User: A phenylalanine at the end of a helix, flanked by a lysine and an aspartate, marks this site on a Prolixibacter dinitrogenase iron-molybdenum cofactor biosynthesis domain-containing protein.

The target: MKTIITSKGSELTALFEKRFGRAAYYCIYDENSESISFIPNEQANAHGGAGTNAAGKMLELGIERIVSGDIGPKAKDVLEKFDVEMISLTDTGQTIEQIIRQLKTK

The starting nanobody: QVQLQESGGGLVQAGGSLRLSCAASGNISSGWILGWYRQAPGKEREFVAGIFAERRKLADSVKGRFTISRDNAKNTVYLQMNSLKPEDTAVYYCAAEDIIGDTIYWGQGTQVTVSS

Modelled complex:
């Protein structure tokens, strides 16, 4: 399963970002290989469509699950159409590493 | 503007196959959802299949019987329909969704009739 976690930075010590479309980075966690990588969000500062641009990117990357906080209704509709699981977190004080550890204990 | 032209509909016996094609005129980017919907008489239009880049989705009612594909060079999306049943009888519509522009373009529809 490929999981995206919205991140404020490009390292495991970075804080979780609750904004889906405007996150600075996306952490890609591949649960099968246990690989972790970060990609920058080039559309974080777009005037409009940031959420739907991000949703399209997740589909292109083969993402099956998203861990974020604020996902807009249009982005949700696109992601749901293709069966992407969405987990919403309200606690923004966690690091990416802490979130990955929580995903592993499930 | 995008215009969609469906072809390949018709009358077929139950258990038969049909292949629907939808050619798009205009610029369809990889950032669009291409798909097929259908509407039987007296029913609401329902989702059948969609494709975005290499990602595909089929409605549960057609899984294992239908497949969706696209040819980007020809700007065309296909619906291969196998093991057709009378309940597959409907008008089939091609759709192209520009998710950023929040716009859906529809074809005119093609009739598929499956006789028992």
């Amino acid at each position: 399963m490929k999981t995206i976690i919205t991140s404020k930075g490009s390292e495991l010590t970075a804080l979780f970002e609750k904004r889906f479309g405007r996150a600075a980075y996306y952490c890609i966690y591949d649960e099968n290989s246990e690989s972790i990588s970060f990609i920058p969000n080039e559309q974080a500062n777009a005037h409009g469509g940031a959420g739907t641009n991000a949703a399209g990117k997740m589909l292109e990357l083969g993402i099956e699950r998203i861990v974020s906080g604020d996902i807009g209704p249009k982005a949700k509709d696109v992601l749901e159409k293709f069966d992407v699981e969405m987990i919403s977190l309200t606690d923004t004080g966690q690091t990416i590493e802490q979130i990955i550890r929580q995903l592993k204990t499930k | 503007q995008v215009q969609l032209q469906e072809s390949g509909g018709g009358l077929v016996q139950a258990g038969g196959s049909l292949r629907l094609s939808c050619a798009a005129s205009g610029n369809i980017s990889s950032g669009w959802i291409l798909g097929w919907y259908r509407q039987a008489p007296g029913k609401e239009r329902e989702f059948v299949a969609g494709i975005f880049a290499e990602r595909r989705k089929l409605a549960d009612s057609v899984k294992g019987r239908f497949t969706i594909s696209r040819d980007n060079a020809k700007n065309t999306v296909y619906l291969q329909m196998n093991s057709l049943k009378p309940e597959d009888t409907a008008v089939y519509y091609c759709a192209a969704e520009d998710i950023i522009g929040d716009t859906i373009y529809w074809g005119q529809g093609t009739q598929v009739t499956v006789s028992s």

How should I read your answers?

Model: All structures and binding effects here are computed, not measured. Numbering runs sequentially along each chain, without an antibody scheme. Substitutions are in the nanobody, and the residues they touch belong to the target. Each candidate is compared with the parent sequence, the best design so far.

User: Ile99 in CDR3 rests against Val78. What's the binding outcome of isoleucine 99 to leucine?

Model: A predicted reduction. Leucine keeps Val78 and adds a backbone hydrogen bond to Thr52, so the contacts don't explain the loss.

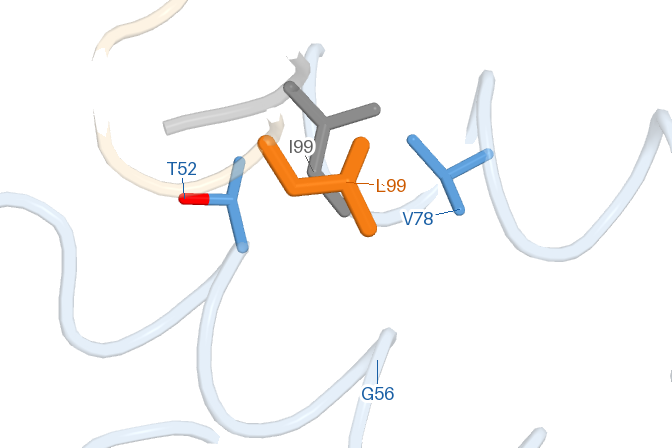
Isoleucine 99 to leucine near Thr52, Gly56 and Val78, with the old side chain gray, the new one orange and target residues blue. The close-ups each come from a single predicted structure, whose polar contacts are dashed; the text goes by what most predictions agree on, which may be fewer bonds.

User: Glu97 in CDR3 forms a salt bridge with Lys81. Is glutamate 97 to leucine predicted to bind less well than the parent sequence?

Model: Yes, it is predicted to bind much less well. No reliable pose emerges, perhaps because leucine cannot offset the lysine's charge.

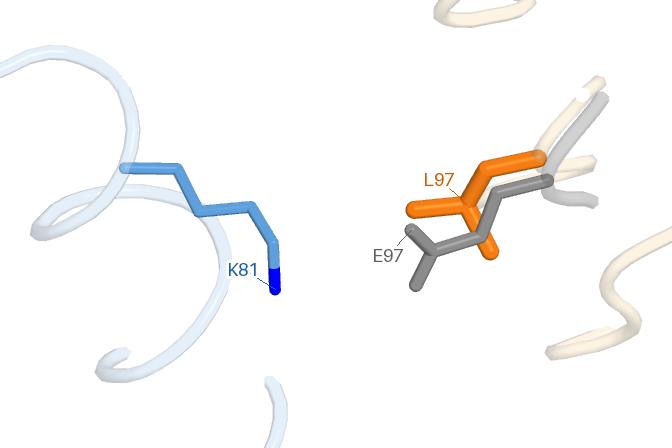
Glutamate 97 to leucine near target Lys81.

User: Ile51 in CDR2 only grazes Phe82. Rate isoleucine 51 to phenylalanine: helps, hurts, or neutral?

Model: It is predicted to hurt badly, leaving the pose uncertain. The bulky ring may disturb the nanobody's own packing beneath CDR2.

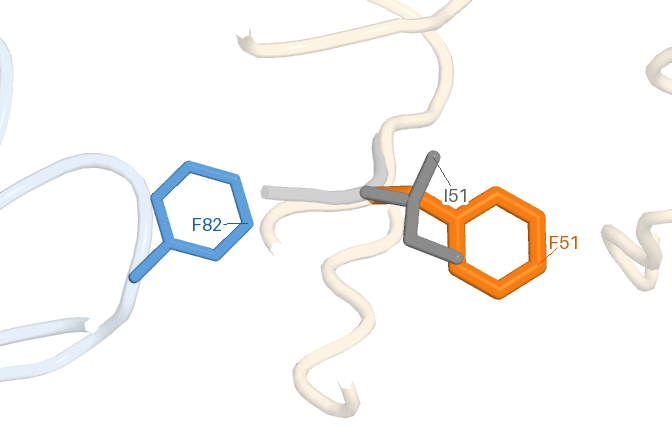
Isoleucine 51 to phenylalanine near target Phe82.

User: Arg56 in CDR2 brushes Phe82, and Asp102 in CDR3 pairs with Lys74. Do arginine 56 to threonine and aspartate 102 to glycine improve predicted affinity?

Model: Yes, predicted affinity improves, making this the parent sequence. Threonine still brushes Phe82, and glycine makes no lasting contact. That salt bridge seems dispensable, though neither substitution can be credited alone.

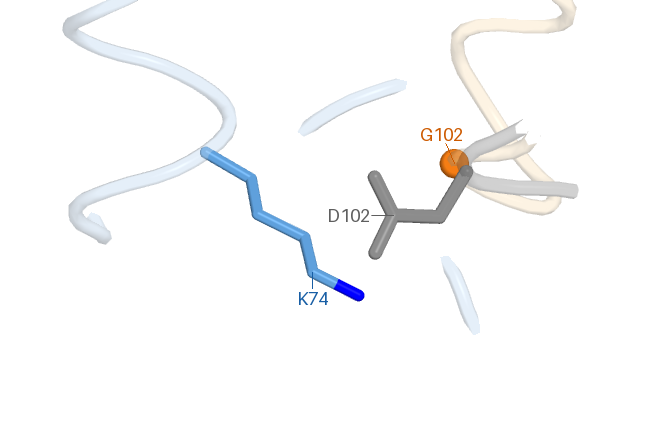
Aspartate 102 to glycine near target Lys74.

User: Arg55 in CDR2 lies against Leu59 and Phe82 and hydrogen-bonds to the backbone of Ile63 and Phe82. Should I prioritize arginine 55 to isoleucine?

Model: No, predicted binding falls sharply, with no dependable pose. Isoleucine lacks the reach and hydrogen-bond donors that probably anchor arginine here.

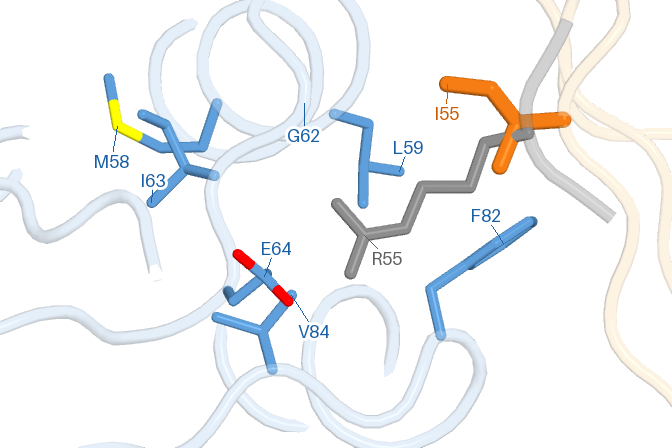
Arginine 55 to isoleucine amid target Met58, Leu59, Ile63 and Phe82.

User: Gly50 in CDR2 skims Phe82, near Arg55's hydrogen bonds. What comes of glycine 50 to proline with arginine 55 to serine?

Model: A large predicted reduction. Proline meets Lys81 and Phe82, while serine touches Leu59 and Phe82 without those bonds. The pose shifts, breaking nanobody Lys57's salt bridge to Asp83. Either substitution could be responsible.

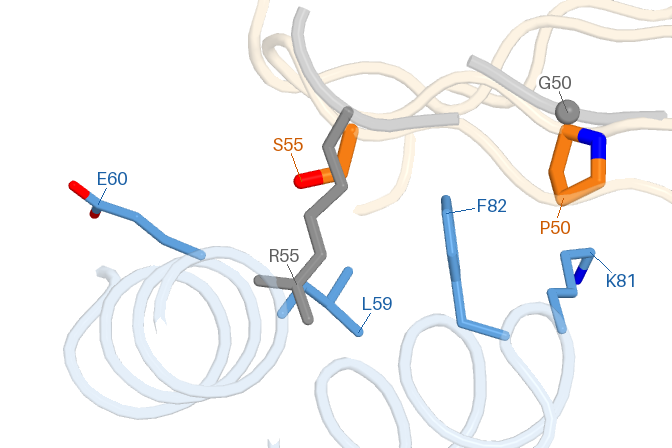
Arginine 55 to serine and glycine 50 to proline near target Leu59, Lys81 and Phe82, with the old binder overlaid on the new pose.

User: Phe52 in CDR2 covers Gly56, Leu59, Glu60 and Phe82, and Ile99 touches Val78. Is phenylalanine 52 to isoleucine with isoleucine 99 to methionine expected to bind less well?

Model: No, comparable binding is expected, and the parent sequence stays. Ile52 covers the same patch. Met99 adds contact with Thr52 and Gly56, plus backbone hydrogen bonds to Thr52 and Asn53, but nanobody Glu97 loses Lys81. Gains and losses may cancel.

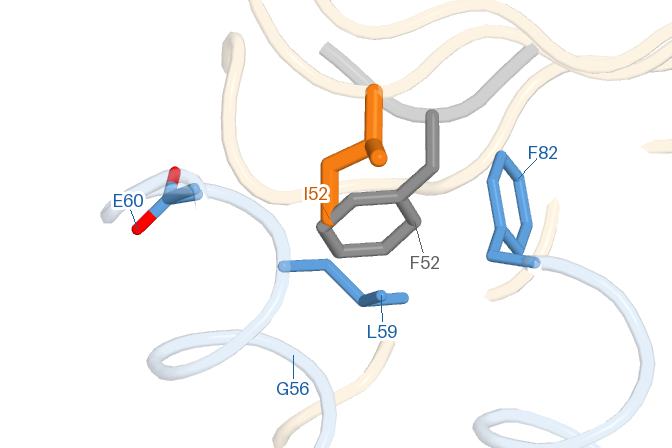
Phenylalanine 52 to isoleucine against target Gly56, Leu59, Glu60 and Phe82.

User: Lys57 in CDR2 touches Phe82 and pairs with Asp83, while Ile100 in CDR3 rests on Asn53. How do you rate lysine 57 to tyrosine with isoleucine 100 to histidine?

Model: The pair is predicted to help and is carried forward. Tyrosine lies against Phe82 and Asp83 without a salt bridge, and histidine hydrogen-bonds to Thr52 and Asn53. Nanobody Phe47 gains Lys81, while Arg55 loses its bond to Phe82. Histidine plausibly suits its polar neighbors, but its share isn't isolated.

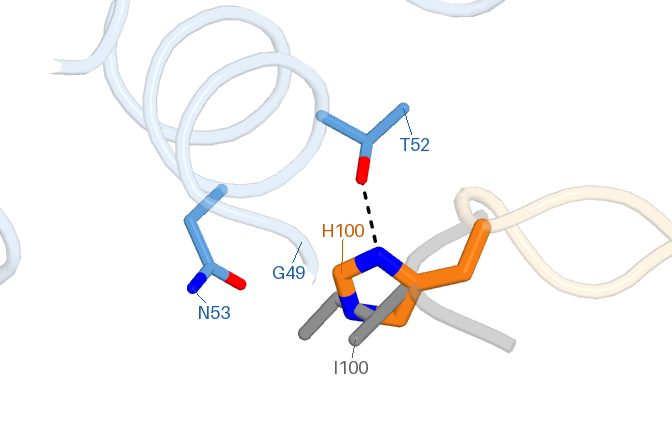
Isoleucine 100 to histidine near target Gly49, Thr52 and Asn53.

User: Ile99 still sits on Val78. Could you tell me whether isoleucine 99 to leucine improves modelled affinity in this parent sequence?

Model: No, computed affinity drops. Leucine touches Thr52 and Gly56 as well as Val78, so isoleucine's shape may matter more than extra contact.

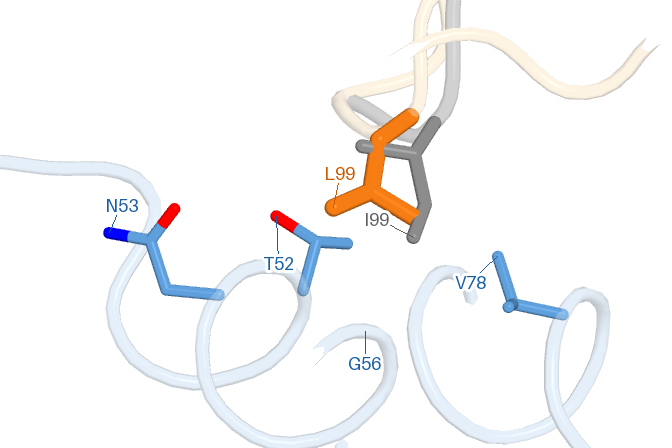
Isoleucine 99 to leucine near target Thr52, Asn53, Gly56 and Val78.

User: Ile51 grazes Phe82, and Arg55 touches Leu59 and Phe82 while bonding to Ile63's backbone. Is isoleucine 51 to threonine with arginine 55 to glutamine worth prioritizing?

Model: No, modelled binding falls steeply. Threonine still grazes Phe82, but glutamine keeps only Leu59. This fits a need for arginine, although Thr51 may contribute.

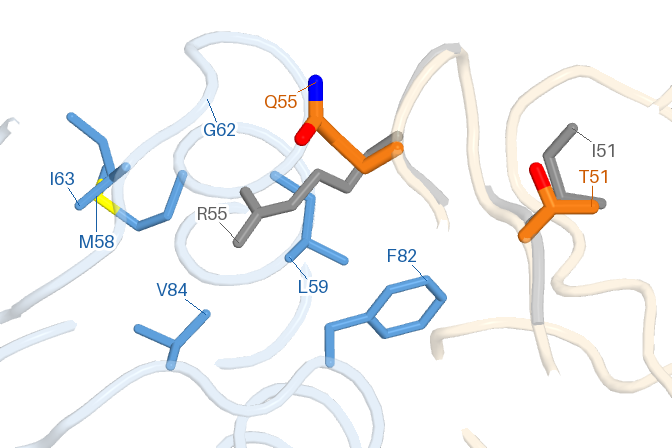
Arginine 55 to glutamine and isoleucine 51 to threonine near target Leu59, Ile63 and Phe82.

User: Thr56 brushes Phe82, and Ile99 contacts Val78. What's the outcome of threonine 56 to glutamate with isoleucine 99 to valine?

Model: A large predicted reduction. Glutamate hardly engages the target, and valine contacts Thr52 and Val78. Nanobody His100 loses Thr52, and Ile33 loses Val78. The smaller valine might unsettle CDR3, but the added charge could also matter.

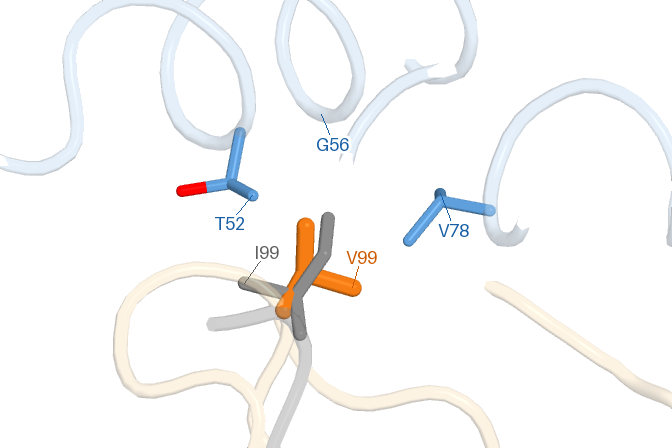
Isoleucine 99 to valine near target Thr52, Gly56 and Val78.

User: Ile33 in CDR1 spans Val78 and Phe82. Is isoleucine 33 to leucine expected to bind less well than the parent sequence?

Model: Yes, predicted binding is weaker. Leucine retains only Phe82, and nanobody Asp60 approaches the like-charged Asp83. Isoleucine's branching probably fits this hydrophobic patch better.

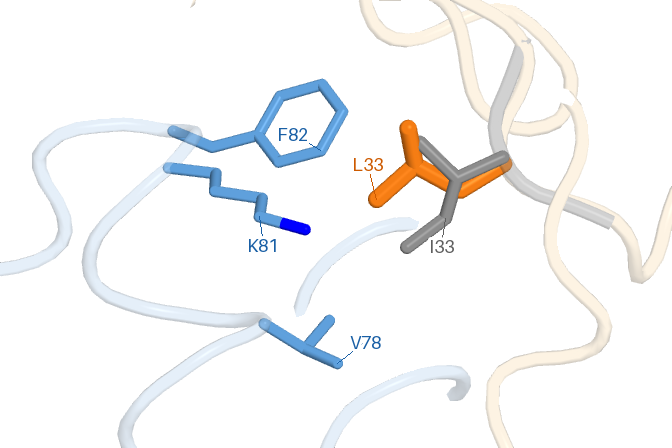
Isoleucine 33 to leucine near target Val78, Lys81 and Phe82.

User: Phe52 covers the patch around Leu59, and His100 bonds to Thr52 and Asn53. Rate phenylalanine 52 to tyrosine with histidine 100 to isoleucine.

Model: It hurts predicted binding. Tyrosine keeps the same partners, while isoleucine touches Thr52 and Asn53 without hydrogen bonds. Losing those is a plausible cause, though tyrosine's hydroxyl may also cost something.

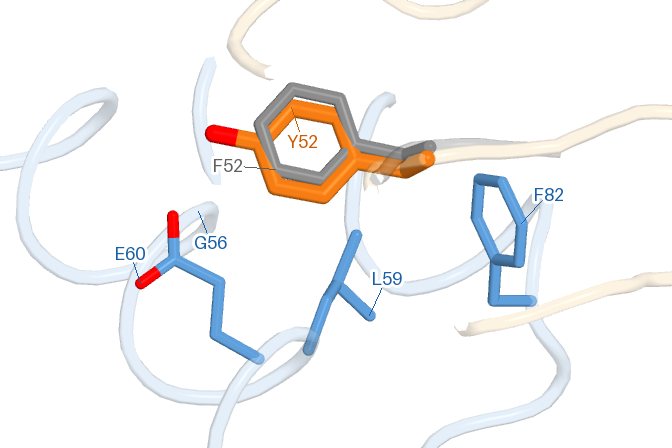
Phenylalanine 52 to tyrosine against target Gly56, Leu59, Glu60 and Phe82.

User: Tyr57 lies against Phe82 and Asp83. Does tyrosine 57 to asparagine improve computed affinity?

Model: Yes, predicted affinity improves, and this becomes the parent sequence. Asparagine keeps Phe82 and hydrogen-bonds to Asp83 and Lys81's backbone. On the nanobody, Arg55 regains its bond to Phe82, Lys63 pairs with Asp83, and Glu97 with Lys74. The compact amide probably allows a closer fit at this polar edge.

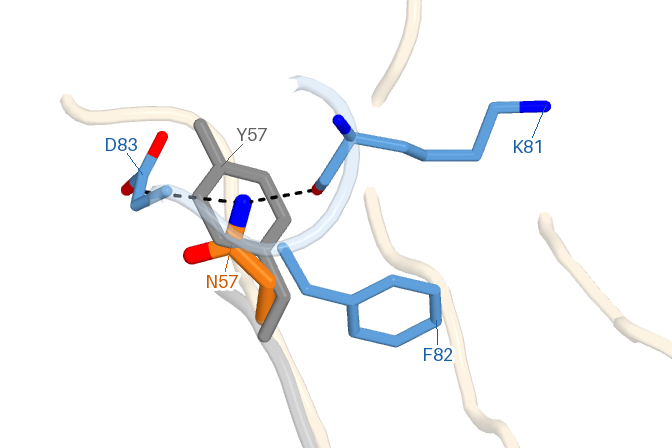
Tyrosine 57 to asparagine near target Lys81, Phe82 and Asp83.

User: His100 bonds to Thr52 and Asn53, while Gly102 has no stable partner. Should I prioritize histidine 100 to valine with glycine 102 to glutamate?

Model: No, predicted binding falls. Valine scarcely reaches either residue, and glutamate touches Lys74 without a salt bridge. The lost hydrogen bonds may be responsible, though the two effects can't be separated.

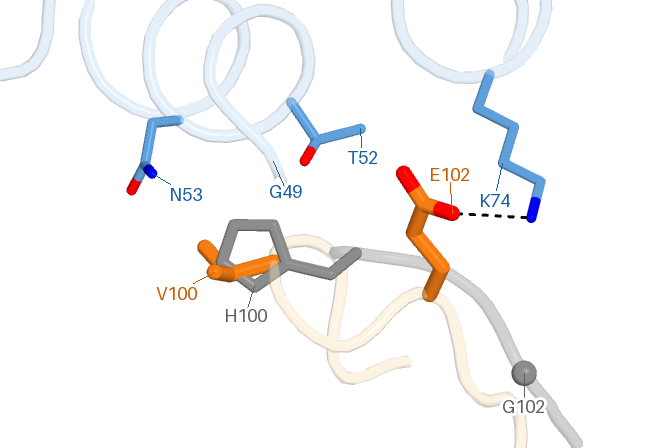
Histidine 100 to valine and glycine 102 to glutamate near target Thr52, Asn53 and Lys74.

User: Trp32 in CDR1 makes no consistent contact, and Ile33 spans Val78 and Phe82. What comes of tryptophan 32 to phenylalanine with isoleucine 33 to leucine?

Model: A predicted reduction. Phe32 finds no steady partner, and leucine again loses Val78, likely contributing as it did alone. Nanobody Arg55, Glu97 and His100 each lose a polar interaction.

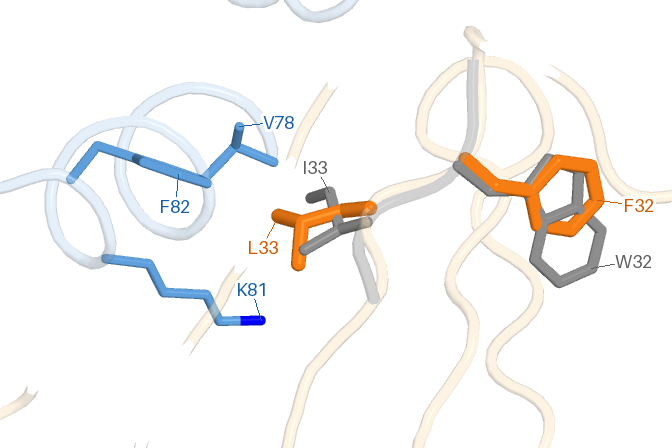
Isoleucine 33 to leucine and tryptophan 32 to phenylalanine near target Val78, Lys81 and Phe82.

User: Which design comes out best?

Model: The candidate carrying Thr56, Asn57, His100 and Gly102. It is predicted to bind far better than the start, with a confidently modelled interface.

Its sequence: QVQLQESGGGLVQAGGSLRLSCAASGNISSGWILGWYRQAPGKEREFVAGIFAERTNLADSVKGRFTISRDNAKNTVYLQMNSLKPEDTAVYYCAAEDIHGGTIYWGQGTQVTVSS

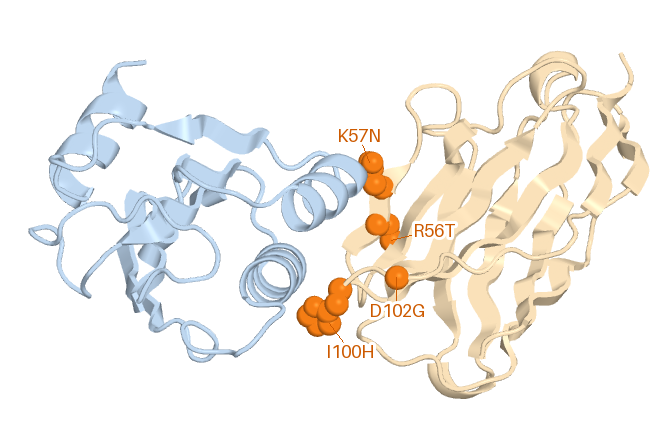
The final complex, with the target pale blue, the nanobody pale orange and side chains that differ from the start as orange spheres.

User: What does this target want from a binder?

Model: The predictions favor hydrophobic cover for target Leu59, Val78 and Phe82, supplied by nanobody Ile33, Ile99 and a nonpolar residue such as Phe52. Around that, they favor well-placed polar groups: Arg55 for the backbone of target Ile63 and Phe82, Asn57 for Lys81's backbone and Asp83, Glu97 for Lys74 and Lys81, and probably His100 for Thr52 and Asn53. Nanobody position 102 needs no acid.

They disfavor replacing the nanobody's Arg55, putting leucine at 33, 97 or 99, and adding a bulky ring at 51, even when the swap looks conservative or adds contacts.